An arginine stands out at this site on a TIR domain-containing protein from Citrus sinensis: it sits on a helix, putting a long, positively charged side chain beside a largely hydrophobic patch. The binder facing it is a 74-residue, two-helix minibinder. All structures and binding effects here are computed, and none has been tested experimentally.

Target sequence: MGSALSSSSCKYDVFINFGGGDTRDNFTSHLVAALHDRNVKTFIDEEIRRGDEISTAISDAIEASKISVIIFSEDYASSKWCLNELLKILECKGKKGQIVIPVFYEVDPSDVCYQSGSFRDPFVMHEGQFQVHPENVQKWRDGLTEASLIVGLDSMDFR

Starting binder: MSEKIVELVDSFQENLQKMQEIKEMLENGEDLDDEEREELIEEYEEAMFNMENDMMEILEEVDIWEEEEEEEEQ

Predicted starting complex, target first:
Amino acid sequence: MGSALSSSSCKYDVFINFGGGDTRDNFTSHLVAALHDRNVKTFIDEEIRRGDEISTAISDAIEASKISVIIFSEDYASSKWCLNELLKILECKGKKGQIVIPVFYEVDPSDVCYQSGSFRDPFVMHEGQFQVHPENVQKWRDGLTEASLIVGLDSMDFR
Amino acid sequence: MSEKIVELVDSFQENLQKMQEIKEMLENGEDLDDEEREELIEEYEEAMFNMENDMMEILEEVDIWEEEEEEEEQ
């Protein structure tokens, strides 16, 4: 009540962006539970959304978060929803310097950077489905490349 | 991103990767005895605690930057 609450002007401390479907080993759930135990206000999108557009609620949550954590996984690029969230996260990073933390969960950062390996076939499918504008597909590729290069994690992490 | 935050993000990812590796060993651990399983569980819990600390330190660094921006407006 009498303490400084300036940091509470952000609705969330952390926004979690993760791939389509649940992680099978509950890894994301363990992370979220651990953050909640430390009173970290964490947003994780558990709603099933249809279509390509992210909701106003999701867009607002990203904008109102101190940091965004991106969990790249084997099925990440198959979700157009995740890719659109990625673009919004990168927009916030560019506009206001929001901190973005990429996590490479069982995927090679170079596969994210070049859309190879498990990231290749989803883009073949997206490019073959002309219900998606070709310029959006290129934005998704550019976004993945940009995110994979955040903070040289690949070159500094010899594991 | 500041060098402090870079170091903390690297540590955070290392701890998450360790948690993942330990979880896989526990799920696929043929021939683990009870002592080996208990040691792995302790290592998992330690990595989780370290990951939590890394995130708290990252958030503290972000709060410092946020406070500096507010002073600039005033």

Binder helix 1 lies against target F27, I101, V103, Y105 and E106, while helix 2 runs along target L31, A34, L35 and R38 toward K66 and I67. Mutations are always in the binder. Each mutant is built on and compared with the baseline, meaning the best design so far.

F49→Q and N53→D change two helix 2 residues near target R38, which F49 grazes and N53 hydrogen-bonds. Together they have a neutral influence on predicted binding. D53 forms a salt bridge with the arginine, and Q49 stays in marginal contact. Perhaps the charge pair only repays the cost of pulling both groups away from water.

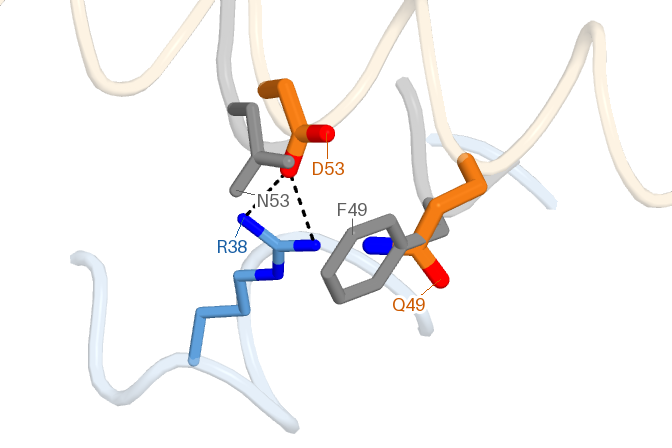
F49→Q and N53→D beside target R38, with old side chains in gray, new ones in orange and the target residue in blue. These views use one predicted model apiece and draw its polar contacts as dashes; only those that persist from model to model count as bonds in the text.

E24→K, at a helix 1 position with no stable target contact, is paired with N53→D, again replacing the hydrogen-bond partner of target R38. This mutant is predicted to engage the target about as strongly as the baseline does. The D53 salt bridge reappears and K24 finds no partner, so a new salt bridge need not mean a better design.

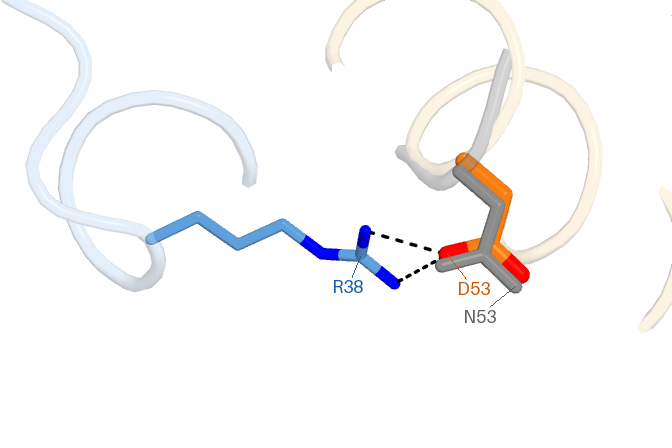
N53→D next to target R38.

F49→L alone swaps the ring that brushes target R38 for a smaller aliphatic group. In the model, it seems inconsequential for binding. Leucine touches the arginine just as lightly, suggesting that the ring contributes little here.

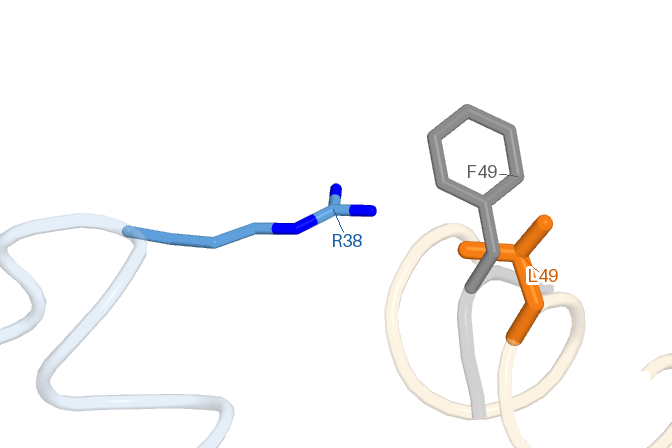
F49→L next to target R38.

E52→K and L59→Q both fall on helix 2. E52 rests on target A34 and pairs with R38, while L59 sits among target D13, V40, K66 and I67. The combination strongly disfavors predicted binding, and no reliable bound arrangement emerges. Lysine could be repelled by R38, and glutamine could suit the hydrophobic residues poorly, but the effects cannot be separated.

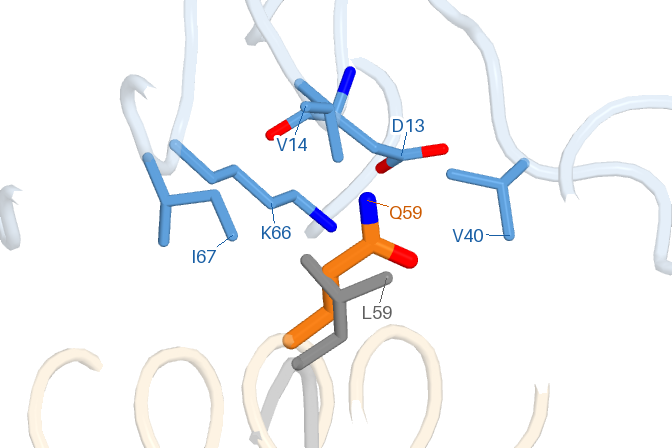
L59→Q, with the mutant laid onto the earlier design's pose, among target D13, V14, V40, K66 and I67.

Q17→L makes a helix 1 position hydrophobic where the glutamine has no lasting contact with the target. The mutant is expected to bind about as strongly as the baseline. Leucine makes no lasting contact either, so it probably has nothing to bury itself against.

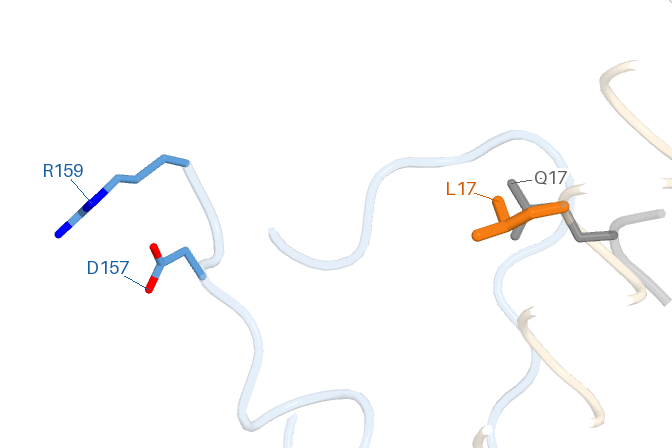
Q17→L, shown with target D157 and R159.

L16→H replaces a helix 1 leucine lying against target F27 and V103, and V62→I enlarges a helix 2 residue that skims target K66, I67 and I99. The pair seems unfavorable to modeled binding. The mutant cannot be placed on the target with confidence, so any explanation is tentative, though a polar histidine on that hydrophobic surface is a plausible problem.

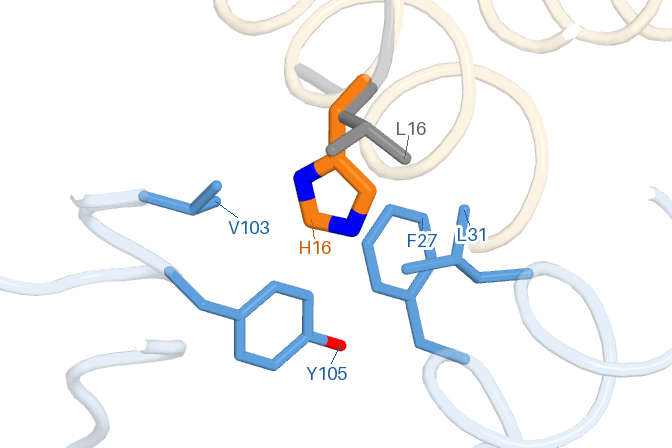
L16→H, with the mutant overlaid on the earlier design's pose, near target F27, L31, V103 and Y105.

E52→A trims the glutamate that contacts target A34 and forms a salt bridge with R38. This single mutation strongly favors predicted binding and becomes the baseline. Alanine still fits against both residues, and binder M48 now reaches target F27 and L31. The gain comes even though binder V9 loses target I101 and binder E27 approaches the like-charged target E106. My reading is that glutamate is too bulky here, and a small residue lets helix 2 seat better, which outweighs the salt bridge.

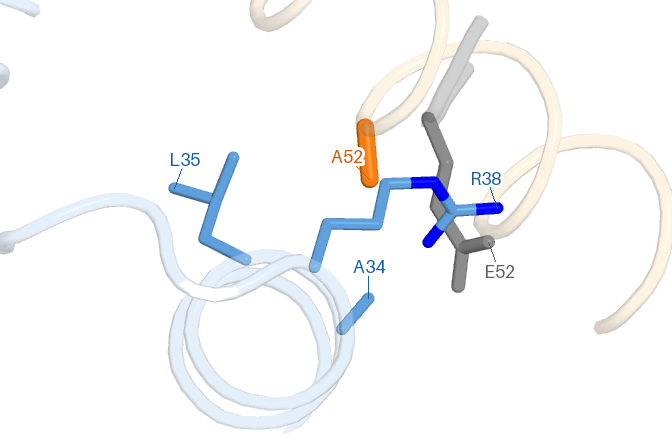
E52→A facing target A34, L35 and R38.

Q20→H changes a helix 1 glutamine that hydrogen-bonds to the target backbone at F104 and E106, while A52→P replaces the alanine against target A34 and R38. This mutant is predicted to engage the target far less strongly than the baseline. H20 only grazes E106. P52 keeps its neighbors, but binder I5 and M48 lose target I99 and L31, respectively. Either the missing hydrogen bonds or proline's tendency to distort a helix could be responsible.

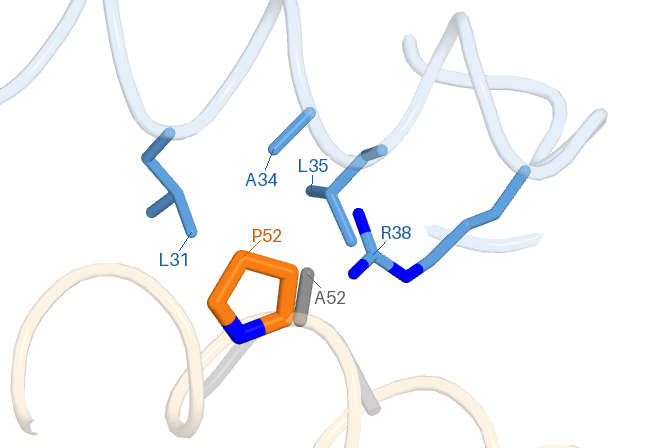
A52→P with target L31, A34, L35 and R38.

I58→K puts a charge on helix 2 where isoleucine leans on target I67. Placed in the baseline, it seems highly unfavorable to computed binding. Lysine reaches both I67 and I99 of the target, and binder L8 picks up target I101. Those added contacts probably cannot pay for holding a charged group against a hydrophobic surface.

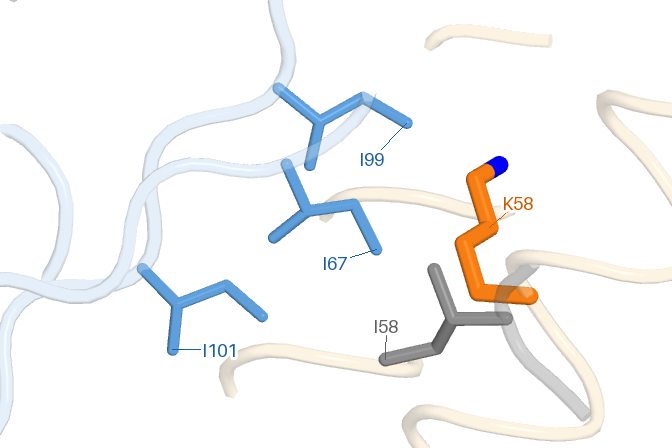
I58→K beside target I67, I99 and I101.

M1→L alters the binder's N-terminal residue, which has no steady partner, and V62→S replaces a valine lightly touching target I99. The mutations disfavor predicted binding. L1 remains unengaged, S62 still skims I99, and binder A52 gains target L35. These contacts do not explain the loss.

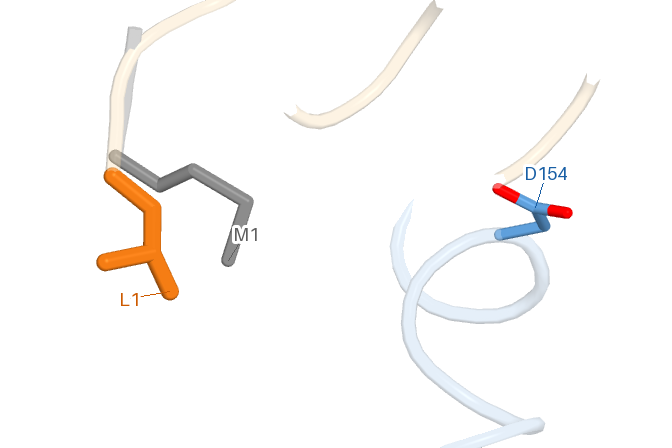
M1→L, shown with target D154.

N53→H replaces an asparagine that, in this baseline, only brushes target R38. The mutant's modeled binding is about as strong as the baseline's. Histidine lies against the arginine and hydrogen-bonds to it. Binder V9, M48 and A52 also gain contacts, while binder M55 loses target V69. As with aspartate, a closer relationship with R38 from this position appears to buy little.

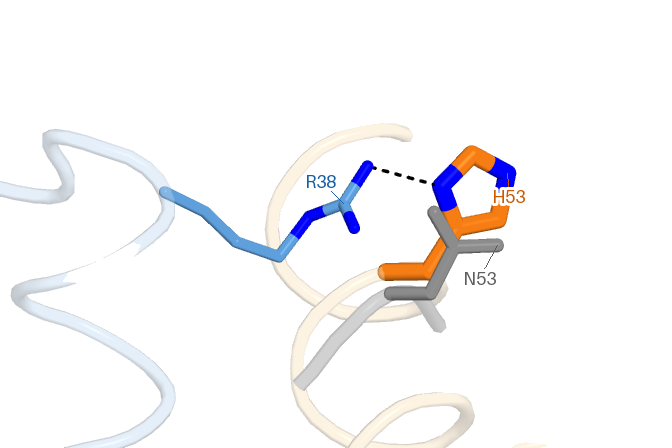
N53→H next to target R38.

V6→F enlarges a helix 1 residue with no stable target contact, and A52→G removes the methyl group resting on target A34 and R38. The pair seems favorable to predicted binding, and both mutations are carried forward. F6 reaches target L153, while G52 hardly touches R38. Binder V9 and Q13 gain target I101, binder F12 trades target V103 for L31, and binder M48 leaves target F27 and L31. New hydrophobic contact, a reseated helix 2, or both could account for the gain.

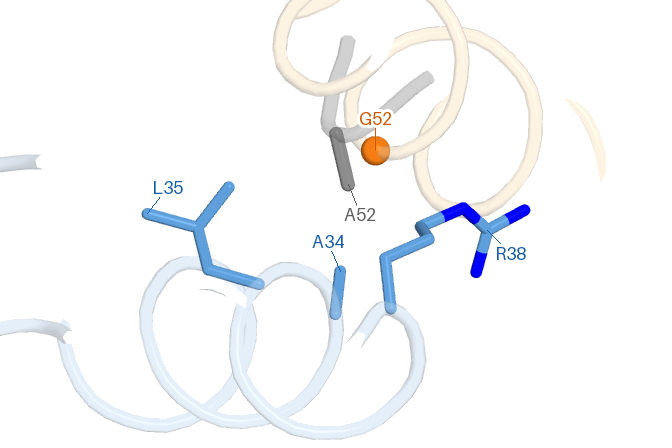
A52→G facing target A34, L35 and R38.

On helix 1, V9→I enlarges the residue against target I101, and K23→R replaces a lysine that forms salt bridges with target D25 and E106. Their combined influence on computed binding is neutral. I9 keeps the same partner, R23 hydrogen-bonds to target Y105 instead of pairing with the acids, and the binder backbone at G52 gains a hydrogen bond to target R38. It looks like an even exchange.

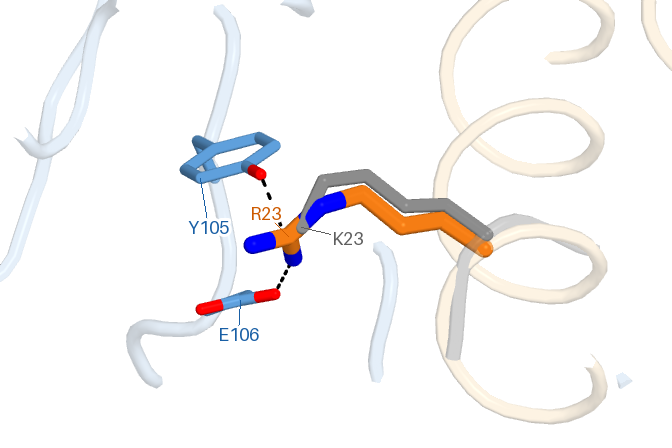
K23→R near target Y105 and E106, with the old binder laid onto the new pose.

K23→A removes the same lysine from target D25 and E106, while M56→I changes a helix 2 residue lying along target R38. This mutant is expected to engage the target about as strongly as the baseline. I56 keeps the arginine contact, and A23 has no stable partner. The lysine's salt bridges appear dispensable, unless isoleucine happens to compensate.

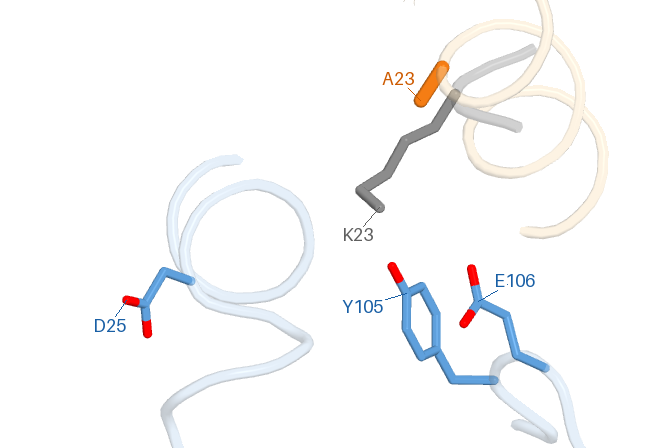
K23→A with target D25, Y105 and E106.

F6→I replaces the ring on target L153, and D10→Q neutralizes a helix 1 aspartate close to the like-charged target D154. Together they seem inconsequential for predicted binding. I6 holds on to L153, binder V9 joins it there, and Q10 makes no lasting contact. Position 6 may simply need a hydrophobic group with enough reach, and removing the nearby charge shows no net benefit in this pairing.

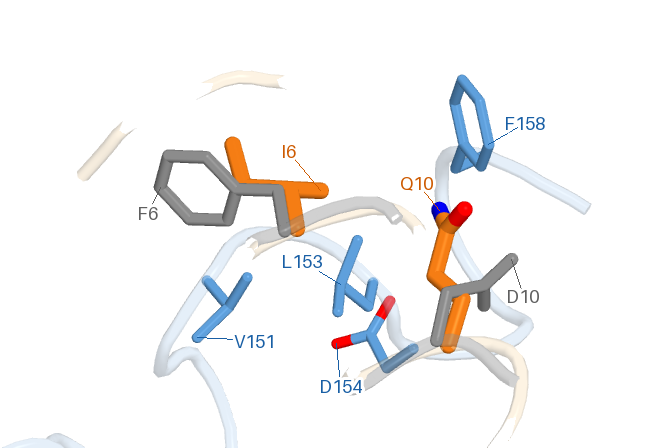
F6→I and D10→Q near target V151, L153, D154 and F158.

E24→K and E27→R reverse two charges on helix 1. E24 has no steady partner, whereas E27 sits near the acidic target residues D25 and E106. The mutations favor predicted binding, and both enter the baseline. R27 forms a salt bridge with E106, K24 stays free, and binder K23 loses its bridge to D25. Turning repulsion into attraction at 27 is the likely reason, especially as E24→K was part of a neutral pair earlier, but R27 is not tested alone.

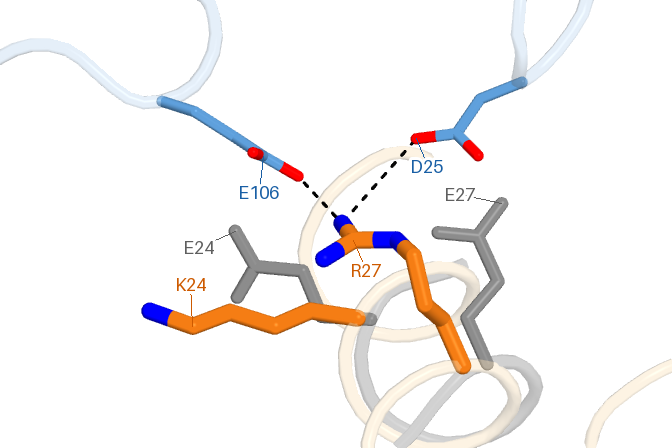
E27→R and E24→K, shown with target D25 and E106.

L16→Y enlarges the leucine against target F27 and V103, and E66→R reverses a helix 2 charge with no stable target contact. The mutant is predicted to engage the target less strongly than the baseline. Y16 keeps both neighbors, adds target F104 and hydrogen-bonds to the backbone of F104 and Y105, while R66 lies against target K66. Binder K23 and M48 gain contacts, but binder F12, Q13 and Q20 lose their packing against target V69, I101 and Y105, respectively. Tyrosine may wedge helix 1 out of place, or the adjacent positive charges may repel.

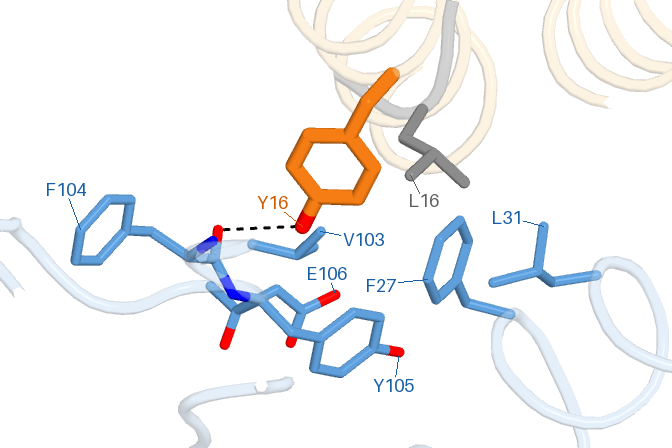
L16→Y among target F27, L31, V103, F104, Y105 and E106.

M19→L changes a helix 1 residue resting on target F27, and I58→L reshapes the one against target I67. In the model, the pair seems unfavorable to binding. L19 only grazes F27, L58 keeps I67, and binder M1 and M51 lose target I99 and A34, respectively. Both replacements are hydrophobic, so length or branching probably matters at one or both positions.

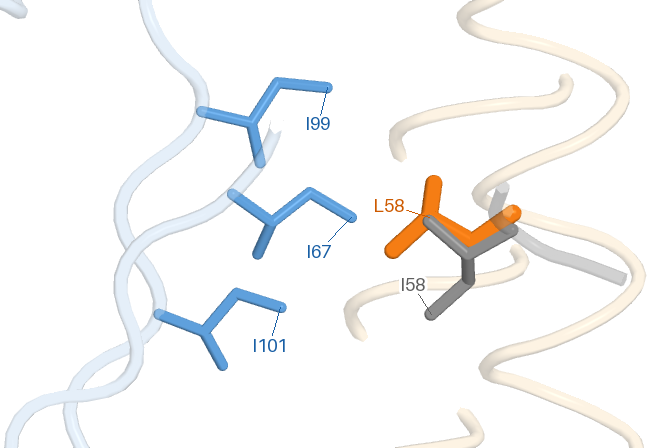
I58→L beside target I67, I99 and I101.

E3→R reverses an unengaged charge early in helix 1, and L59→S shrinks the leucine among target D13, V40, K66 and I67. The combination has a neutral influence on predicted binding. R3 brushes target F158, and S59 keeps only D13, now with a hydrogen bond. Elsewhere, binder M48 and M51 rearrange over target F27 and L31, while binder F12 and Q13 lose some packing. The hydrogen bond and repacking may offset the missing leucine.

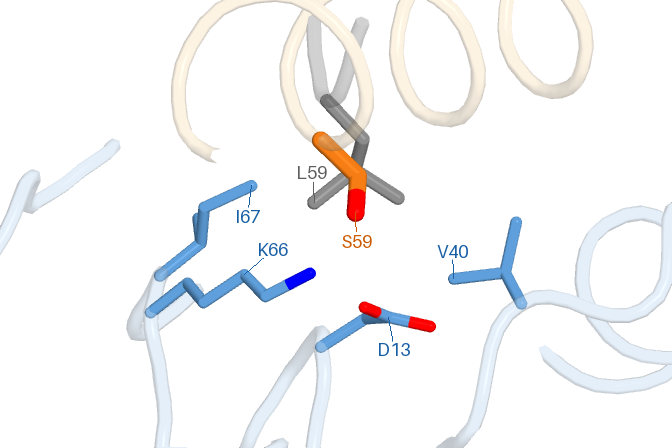
L59→S with target D13, V40, K66 and I67.

The best design overall carries V6→F, E24→K, E27→R and E52→G, the glycine reached by way of alanine. It is predicted to bind far better than the starting binder, and its interface is modeled with confidence.

Final binder: MSEKIFELVDSFQENLQKMQEIKKMLRNGEDLDDEEREELIEEYEEAMFNMGNDMMEILEEVDIWEEEEEEEEQ

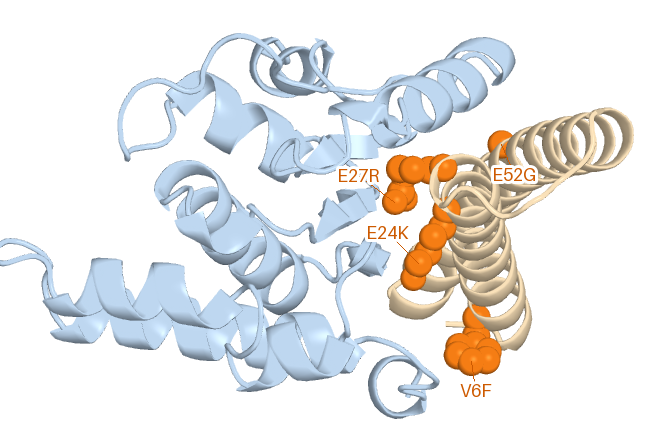
The final complex, with the target in pale blue, the binder in pale orange and side chains that differ from the start as orange spheres.

For this target, the predictions most clearly favor a very small residue at binder position 52, facing target A34 and R38. Alanine gives a large gain on its own, and glycine does better still when accompanied by F6. The arginine then takes hydrogen bonds from the binder backbone at 49 and 52 and from N53, with no apparent need for an acidic partner. On helix 1, the paired mutations point to a sizable hydrophobic residue at 6 to reach target L153, and a positive charge at 27 opposite target E106.

The rest of the modeled interface is mostly hydrophobic. Binder V9, F12, L16 and M19 cover the target surface from I101 to F27, and binder M51, M55 and I58 cover target L31, L35 and I67. Binder Q13 and Q20 add hydrogen bonds to the target backbone. The predictions favor keeping L16, M19, Q20, I58 and V62, although most of that evidence comes from double mutants. They argue against lysine at 58 and glutamate at 52, and less directly against lysine or proline at 52 and polar rings at 16. Binder positions 17, 23, 49 and 53 tolerate the substitutions tried, and 59 accepts serine alongside R3. Overall, predicted binding seems to reward side chains whose size and polarity fit their surroundings more than it rewards additional contacts.